Side-chain requirements for a minibinder against a CARD domain-containing protein

A site built largely from helices poses a problem of fit: nonpolar side chains must be covered without crowding, while the polar groups among them need either partners or water. The target here is a CARD domain-containing protein from Obtectomera, possibly a single domain of it, and the binder is a 92-residue minibinder. All structures and binding effects described below come from computation rather than measurement.

Target sequence: MAMTVDVCACLSQHKSTLLRELCDTNVLDVLVKKGLFSVNDLEVITSASGNEKCNYFIEVVSKQSGVKLQELCAVLNNECPKLAKELMNDRRKYVINGK

Starting binder sequence: SSLAEMELKLMLLGLMLMIMQAIKQGVKVKSVSVRVGRDKNGNLVLNFEIEFEDGEVLVNSMELSVSKKEARKMAKEAKKDLEEFVKSVSSN

In silico complex, binder last:
């Protein structure tokens, strides 16, 4: 049986952790330095509160090219350890057919 | 611009994060497949399959609200992006 995974739901299930990582780490600054986010993106996300902060972040992510998604993935994996840990724990939810 | 393109980018990021985590655990990707299909309600879907060398298969689908022609274009581009990502993270 194949399991269907909604990518938005995957990040949305971890919004509280994403919010804490956005507040507690340098991830946004690193994303701006690497050209993945603009200074305006940083200003909008920083000024937003609660779920709006996470929603704006997700929206900017959704606009990235495939090459930039690769770089963004590397940044998230390095700068957002709690989020990366939670996604690692969720990896098994997407493995199917008894292997 | 389109909702389908936005959903595709989020799907790709989620898959890339999961692939990255698997590779960090020493598991390598064997193959990538992205296909256009239909669900039980007749909706166009994009079906993702990531096979790992330890025998695990990551399967994912996203519903599409675009033409079949556009869906095939999206599938080709998504497969290319995932394959380039796998090559990037596997080449050290």
């Amino acid at each position: 049986m194949a399991m269907t995974v909604d990518v938005c739901a995957c990040l949305s299930q971890h919004k509280s952790t994403l919010l804490r990582e956005l507040c507690d780490t340098n991830v946004l600054d690193v994303l701006v330095k690497k050209g993945l986010f603009s200074v305006n993106d940083l200003e909008v996300i920083t000024s937003a509160s609660g779920n709006e902060k996470c929603n704006y972040f997700i929206e900017v992510v959704s606009k990235q090219s495939g090459v930039k998604l690769q770089e963004l993935c590397a940044v998230l994996n390095n700068e957002c350890p709690k989020l990366a840990k939670e996604l690692m724990n969720d990896r098994r939810k997407y493995v199917i057919n008894g292997k | 611009s389109s909702l389908a393109e936005m959903e595709l980018k989020l799907m790709l990021l989620g898959l890339m994060l999961m692939i990255m985590q698997a590779i960090k655990q020493g598991v390598k990707v064997k193959s990538v497949s992205v296909r256009v299909g239909r669900d039980k309600n007749g909706n166009l879907v994009l079906n993702f399959e990531i096979e790992f060398e330890d025998g695990e298969v990551l399967v994912n689908s996203m519903e599409l609200s675009v033409s079949k022609k556009e869906a095939r274009k999206m599938a080709k581009e998504a497969k290319k992006d995932l394959e380039e990502f796998v090559k990037s993270v596997s080449s050290n």

Initially, the binder's first helix lies against the target's helices, with support from its second helix and third strand. Each design edits the binder of the baseline, the best design up to that point.

(1) The pair p.Leu13Phe/p.Glu56Gln likely disfavors complex formation. In the baseline, binder Leu13 sits among target Val61, Leu69, Leu72, Cys73 and Leu76, while binder Glu56 forms a salt bridge with target Arg91. Crowding or loss of charge could be responsible, but the variant has no reliable pose and the edits cannot be separated.

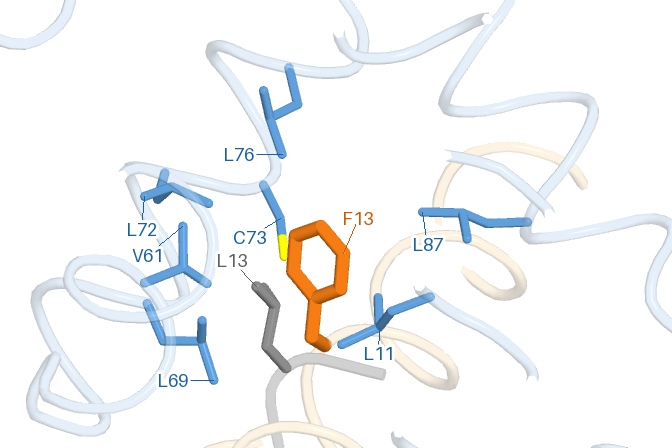
The p.Leu13Phe edit near target Val61, Leu69, Leu72, Cys73 and Leu76, with the old side chain gray, the new one orange and target residues blue. Here and below, any dashes link polar atoms that lie close in one sampled model; the description keeps to bonds found in a majority of the models.

(2) The effect of p.Met18Gln/p.Leu58Ile is to lower predicted affinity. Binder Met18, in the first helix, only grazes target Cys10 and Arg91, and binder Leu58, in the third strand, has no persistent contact. These sparse contacts do not explain the loss, and the variant's placement is uncertain.

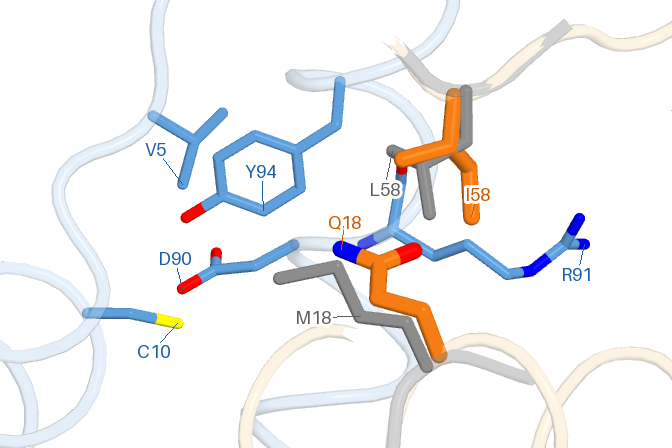
The p.Met18Gln/p.Leu58Ile edits, overlaid on the baseline pose, near target Val5, Cys10 and Arg91.

(3) In the modelled complex, p.Met16Thr/p.Val59Tyr binds less favorably than the baseline. Binder Met16 lies against target Leu69, Gln70 and Cys73, and binder Val59 against target Ile96. Threonine is shorter and less suited to a helix, and tyrosine is much bulkier than valine; without a dependable pose, either remains suspect.

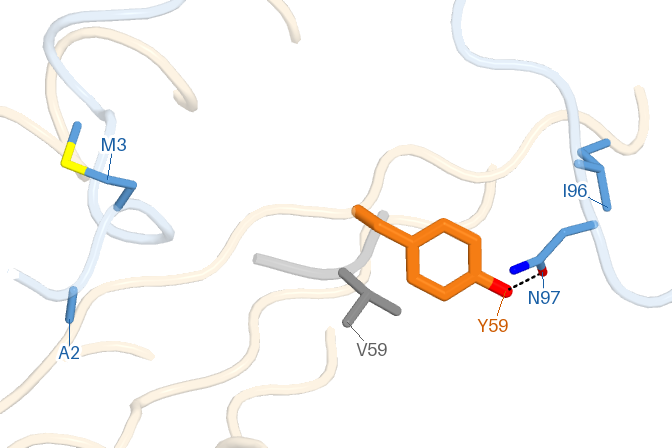
The p.Val59Tyr edit near target Met3, Ile96 and Asn97.

(4) The edit p.Met18Ile likely favors complex formation. Where methionine made glancing contact, binder Ile18 rests against target Leu87 and Arg91, and binder Gly55 gains a backbone hydrogen bond with target Gly98. A compact, branched hydrocarbon seems to fit this spot better. This design becomes the baseline.

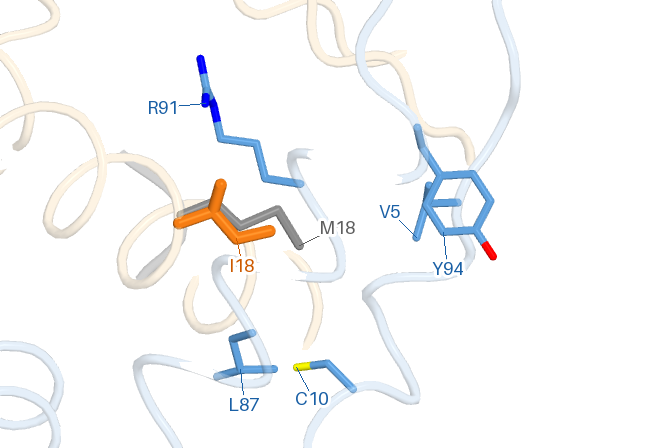
The p.Met18Ile edit near target Cys10, Leu87 and Arg91.

(5) With p.Met6Glu/p.Ala22Leu, predicted affinity rises sharply. Binder Glu6 keeps methionine's contact with target Ser62, while binder Leu22 lies against target Met88 and Arg91, which alanine scarcely reached. Binder Leu15 also meets target Ala9, and binder Val59 and Asn60 hydrogen-bond to the backbone of target Val7. Fuller packing plausibly helps, though neither edit can be credited alone. Both enter the baseline.

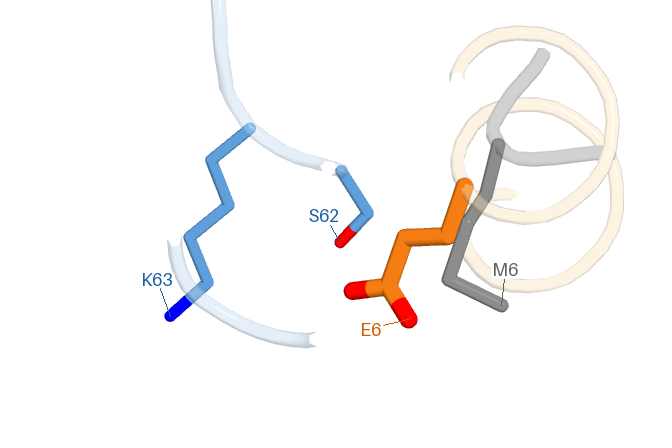
The p.Met6Glu edit near target Ser62 and Lys63.

(6) In the computed complex, p.Gly55Gln binds far less favorably than the baseline. Binder Gly55 has no steady contact at this stage, and glutamine merely brushes target residues 97 to 99. The backbone bond from binder Val59 to target Val7 disappears, as does binder Leu15's contact with target Ala9. Glycine's conformational freedom may help position the strand.

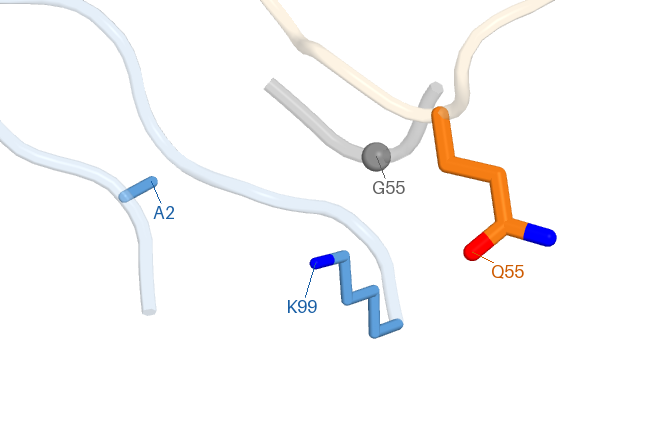
The p.Gly55Gln edit near target Ala2 and Lys99.

(7) The edit p.Leu17Phe likely disfavors complex formation. Binder Phe17 retains leucine's contacts with target Cys73, Leu76, Asn77 and Leu87, and adds Leu83 and Ala84. However, binder Leu10, Leu15 and Ile18 lose contact with target Leu11, Ala9 and Arg91, respectively. The rigid ring may gain its reach by shifting the helix.

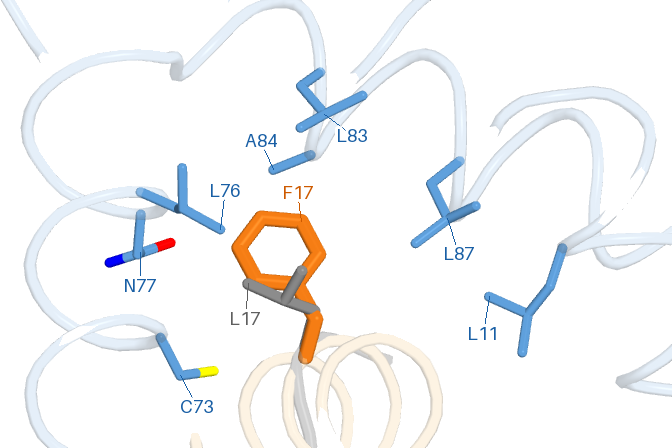
The p.Leu17Phe edit near target Leu76, Leu83, Ala84 and Leu87.

(8) Introducing p.Glu56Lys lowers predicted affinity steeply. Binder Glu56 pairs with target Arg91 and touches Val95; lysine would replace that attraction with repulsion between positive charges. This remains an inference, as the variant cannot be placed with confidence.

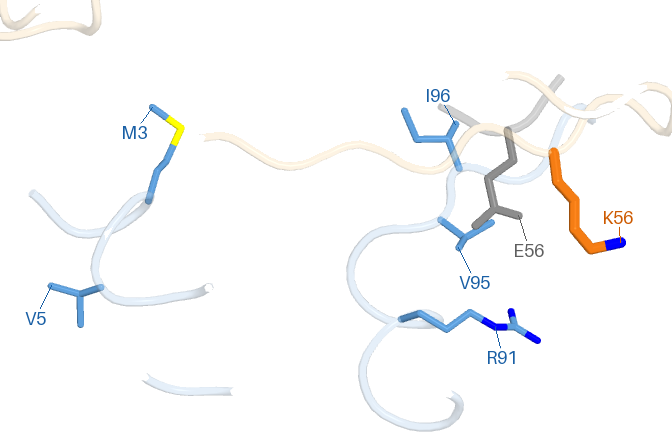
The p.Glu56Lys edit near target Arg91 and Val95.

(9) When modelled with the target, p.Gln21Ile binds much less favorably than the baseline. Binder Gln21 hydrogen-bonds to target Asn77 and lies against Met88. Isoleucine touches target Ala84 and Met88 but cannot make that bond, and the binder strand's bonds to target Val7 also go. Extra nonpolar contact apparently does not compensate for the amide.

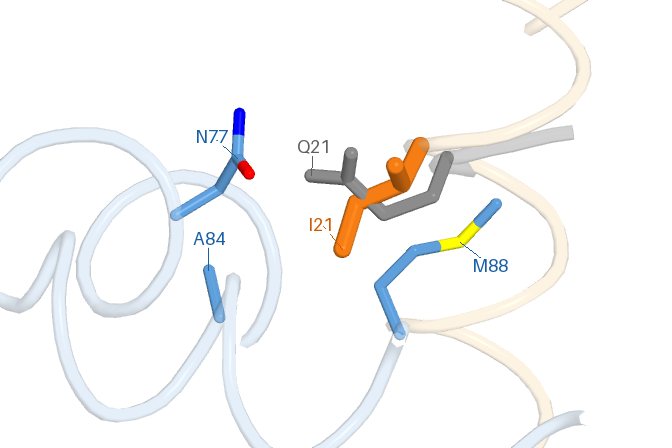
The p.Gln21Ile edit near target Asn77, Ala84 and Met88.

(10) The pair p.Glu6Ser/p.Leu22Ala likely disfavors complex formation strongly. Both shortened side chains withdraw: binder Ser6 hardly reaches target Ser62, and binder Ala22 only skims target Met88 and Arg91. The result agrees with design 5 in suggesting that reach matters, but again isolates neither position.

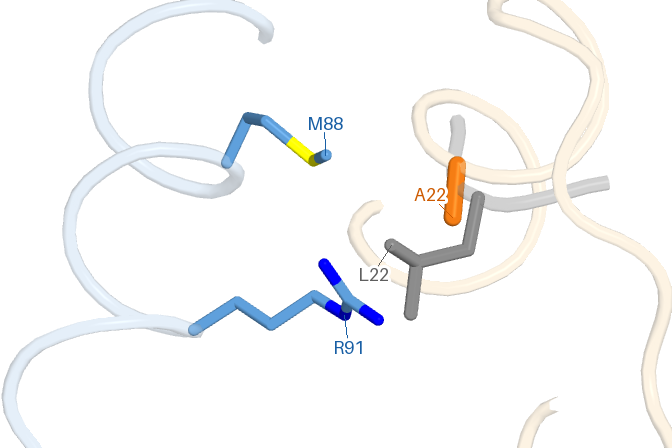
The p.Leu22Ala edit near target Met88 and Arg91.

(11) Under p.Leu10Asn/p.Ile18Leu, predicted affinity falls greatly. Binder Leu10 covers target Leu11 and Ile58, and binder Ile18 covers target Leu87, Met88 and Arg91. Asparagine would bring a polar group to a nonpolar patch, while leucine moves the branch point at position 18. No trustworthy pose emerges to distinguish these explanations.

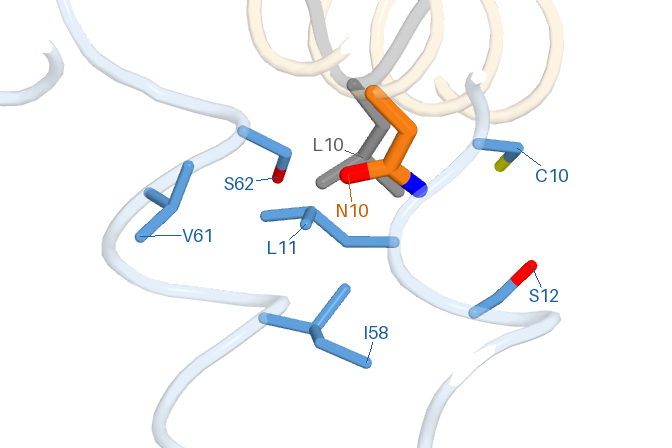
The p.Leu10Asn edit, overlaid on the baseline pose, near target Leu11, Ile58 and Val61.

(12) In the modelled complex, p.Leu13Phe alone binds far less favorably than the baseline. Binder Leu13 now nestles among target Leu11, Leu72, Cys73 and Leu76, whereas the variant's pose is unresolved. The ring is thus unfavorable even without the second edit of design 1, probably because the pocket is tight.

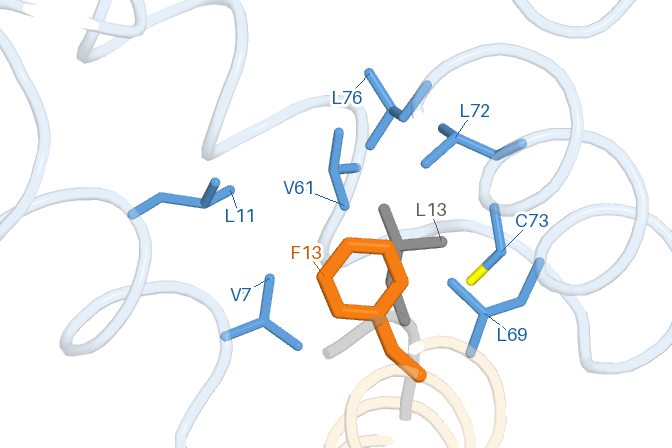
The p.Leu13Phe edit near target Leu11, Leu72, Cys73 and Leu76.

(13) The pair p.Leu15Phe/p.Glu56Trp likely disfavors complex formation by a wide margin. It places a ring where binder Leu15 meets target Ala9 and removes the carboxylate that pairs with target Arg91. Added bulk, lost charge or both may matter; the variant has no well-defined pose.

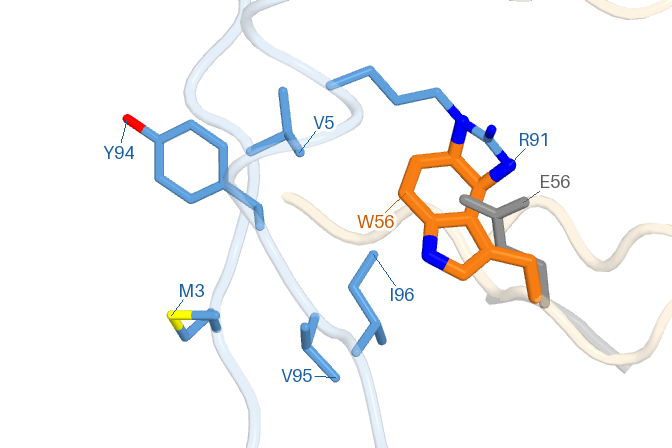
The p.Glu56Trp edit near target Arg91, Tyr94 and Val95.

(14) The consequence of p.Leu13Trp is a large drop in predicted affinity. Tryptophan demands even more room than phenylalanine among target Leu11, Leu72, Cys73 and Leu76. Although no reliable pose is obtained, the outcome fits a pocket sized for leucine.

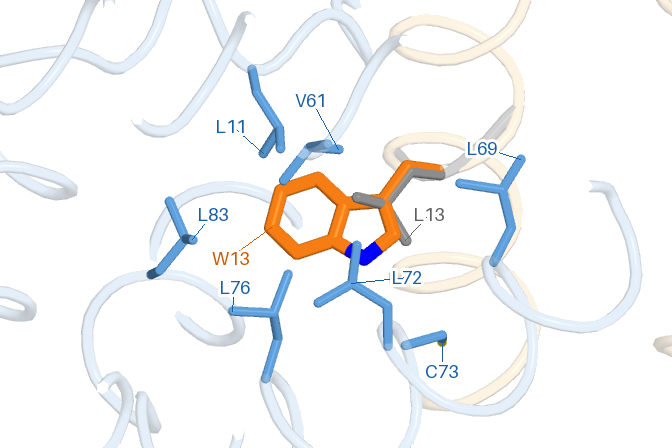
The p.Leu13Trp edit, overlaid on the baseline pose, near target Leu11, Leu72, Cys73 and Leu76.

(15) In the computed complex, p.Leu58Phe binds much less favorably than the baseline. Binder Leu58 by now touches target Arg91, and phenylalanine does the same. The losses lie in the first helix, where binder Leu15 leaves target Ala9 and binder Ile18 leaves target Leu87, suggesting that bulk on the strand disturbs neighboring packing.

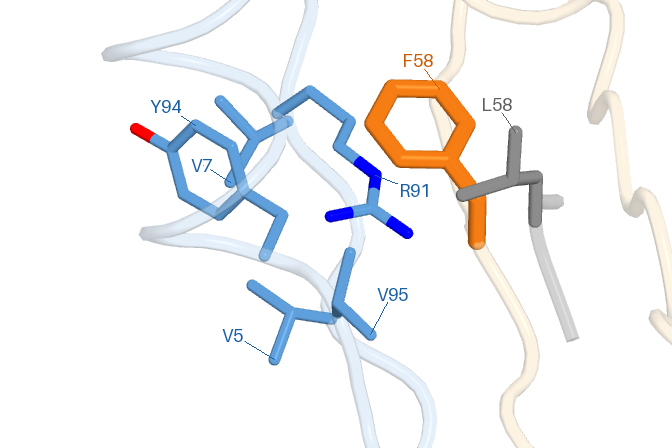
The p.Leu58Phe edit near target Val5, Val7 and Arg91.

(16) The edit p.Asn60Asp likely disfavors complex formation severely. Binder Asn60 hydrogen-bonds to the backbone of target Val7. Aspartate still touches Val7, but loses the bond and brings a negative charge close to target Asp6. The shapes are nearly identical, so repulsion and the missing hydrogen-bond donor are the probable causes.

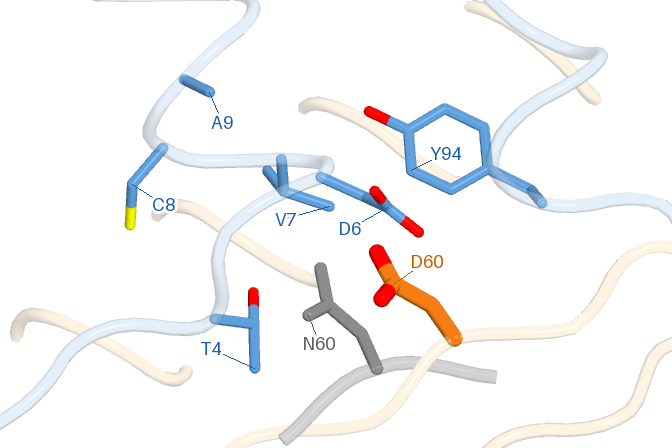
The p.Asn60Asp edit near target Asp6, Val7 and Cys8.

(17) Making p.Phe85Thr lowers predicted affinity drastically. Binder Phe85 extends from the second helix to target Gln70 and Cys73, a distance that threonine probably cannot span. The ring may also support the binder's own fold, but the variant's pose is too uncertain to interpret.

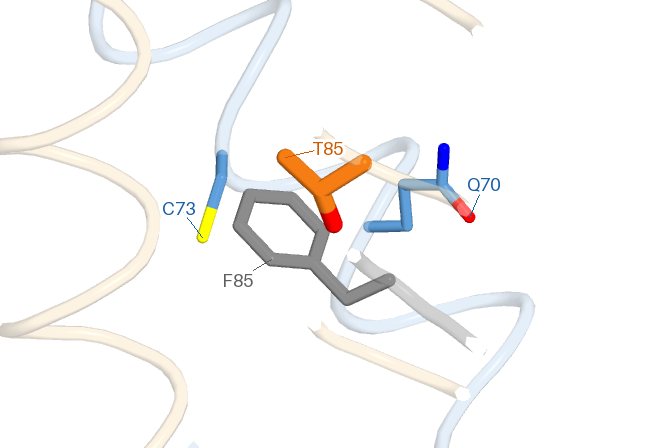
The p.Phe85Thr edit near target Gln70 and Cys73.

(18) When modelled with the target, p.Leu17Met binds far more favorably than the baseline. Binder Met17 keeps leucine's contacts, reaches target Leu83 and Ala84, and hydrogen-bonds through its backbone to target Asn77. Binder Gln21 gains a bond to the backbone of target Ala84, and binder Met11 meets target Ala9, although a few contacts elsewhere are lost. Phenylalanine touched the same target residues in design 7, so methionine's advantage may lie in its slender, flexible chain. This design becomes the baseline.

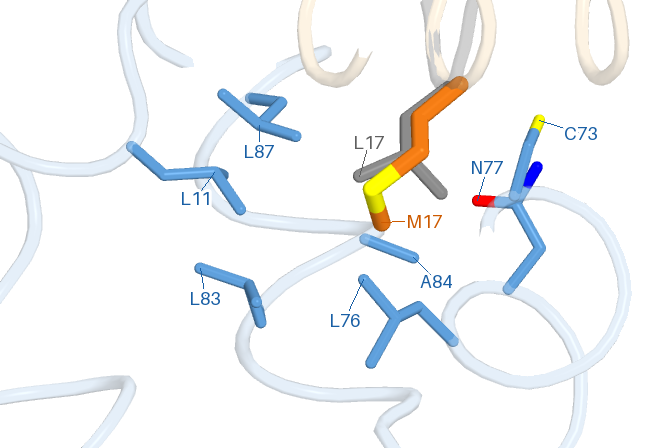
The p.Leu17Met edit near target Asn77, Leu83, Ala84 and Leu87.

(19) The pair p.Leu13Asp/p.Glu56Met likely disfavors complex formation heavily. Aspartate would bury a charge among target Leu11, Leu72 and Leu76, while methionine cannot preserve binder Glu56's salt bridge with target Arg91. Either could be costly, and the variant lacks a credible pose.

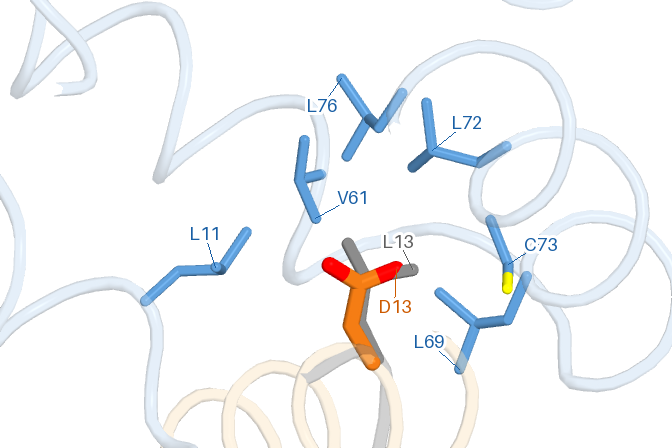
The p.Leu13Asp edit, overlaid on the baseline pose, near target Leu11, Leu72, Cys73 and Leu76.

The best design overall is design 18, carrying p.Met6Glu/p.Leu17Met/p.Met18Ile/p.Ala22Leu. It is predicted to bind far more favorably than the starting binder, with a confidently modelled interface.

Final binder sequence: SSLAEEELKLMLLGLMMIIMQLIKQGVKVKSVSVRVGRDKNGNLVLNFEIEFEDGEVLVNSMELSVSKKEARKMAKEAKKDLEEFVKSVSSN

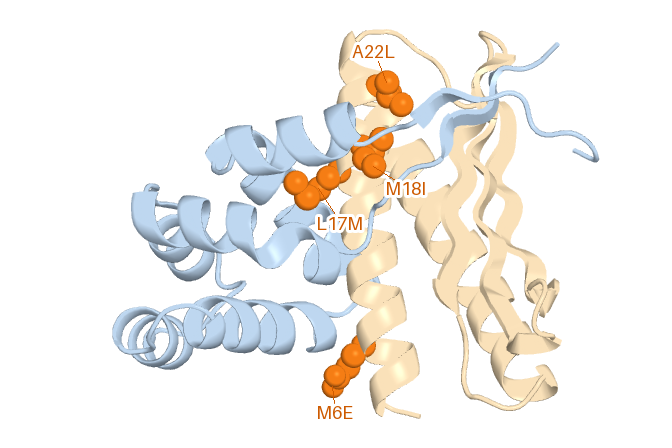
The final complex, with the target pale blue, the binder pale orange and side chains that differ from the start as orange spheres.

Against this target, the predictions favor a binder helix with closely fitted, non-aromatic side chains: leucine at 13 in the pocket around target Leu72 and Leu76, methionine at 17 reaching target Leu83 and Ala84, and isoleucine at 18 against target Leu87. Binder Gln21 supplies an amide for target Asn77, and binder Phe85 covers target Gln70 and Cys73. Glu6 and Leu22 in the binder are favored as a pair, while the evidence for its Leu10, Leu15 and Met16 comes only from combined edits.

Alongside the helix, the predictions favor a binder strand that pairs its backbone with target Met3, Val5 and Val7, with glycine at 55, glutamate at 56 for target Arg91, and a neutral amide at 60. They argue against aromatic rings at binder positions 13, 17 and 58, a small residue at 85, loss of the amide at 21, and like charges facing target Arg91 or Asp6.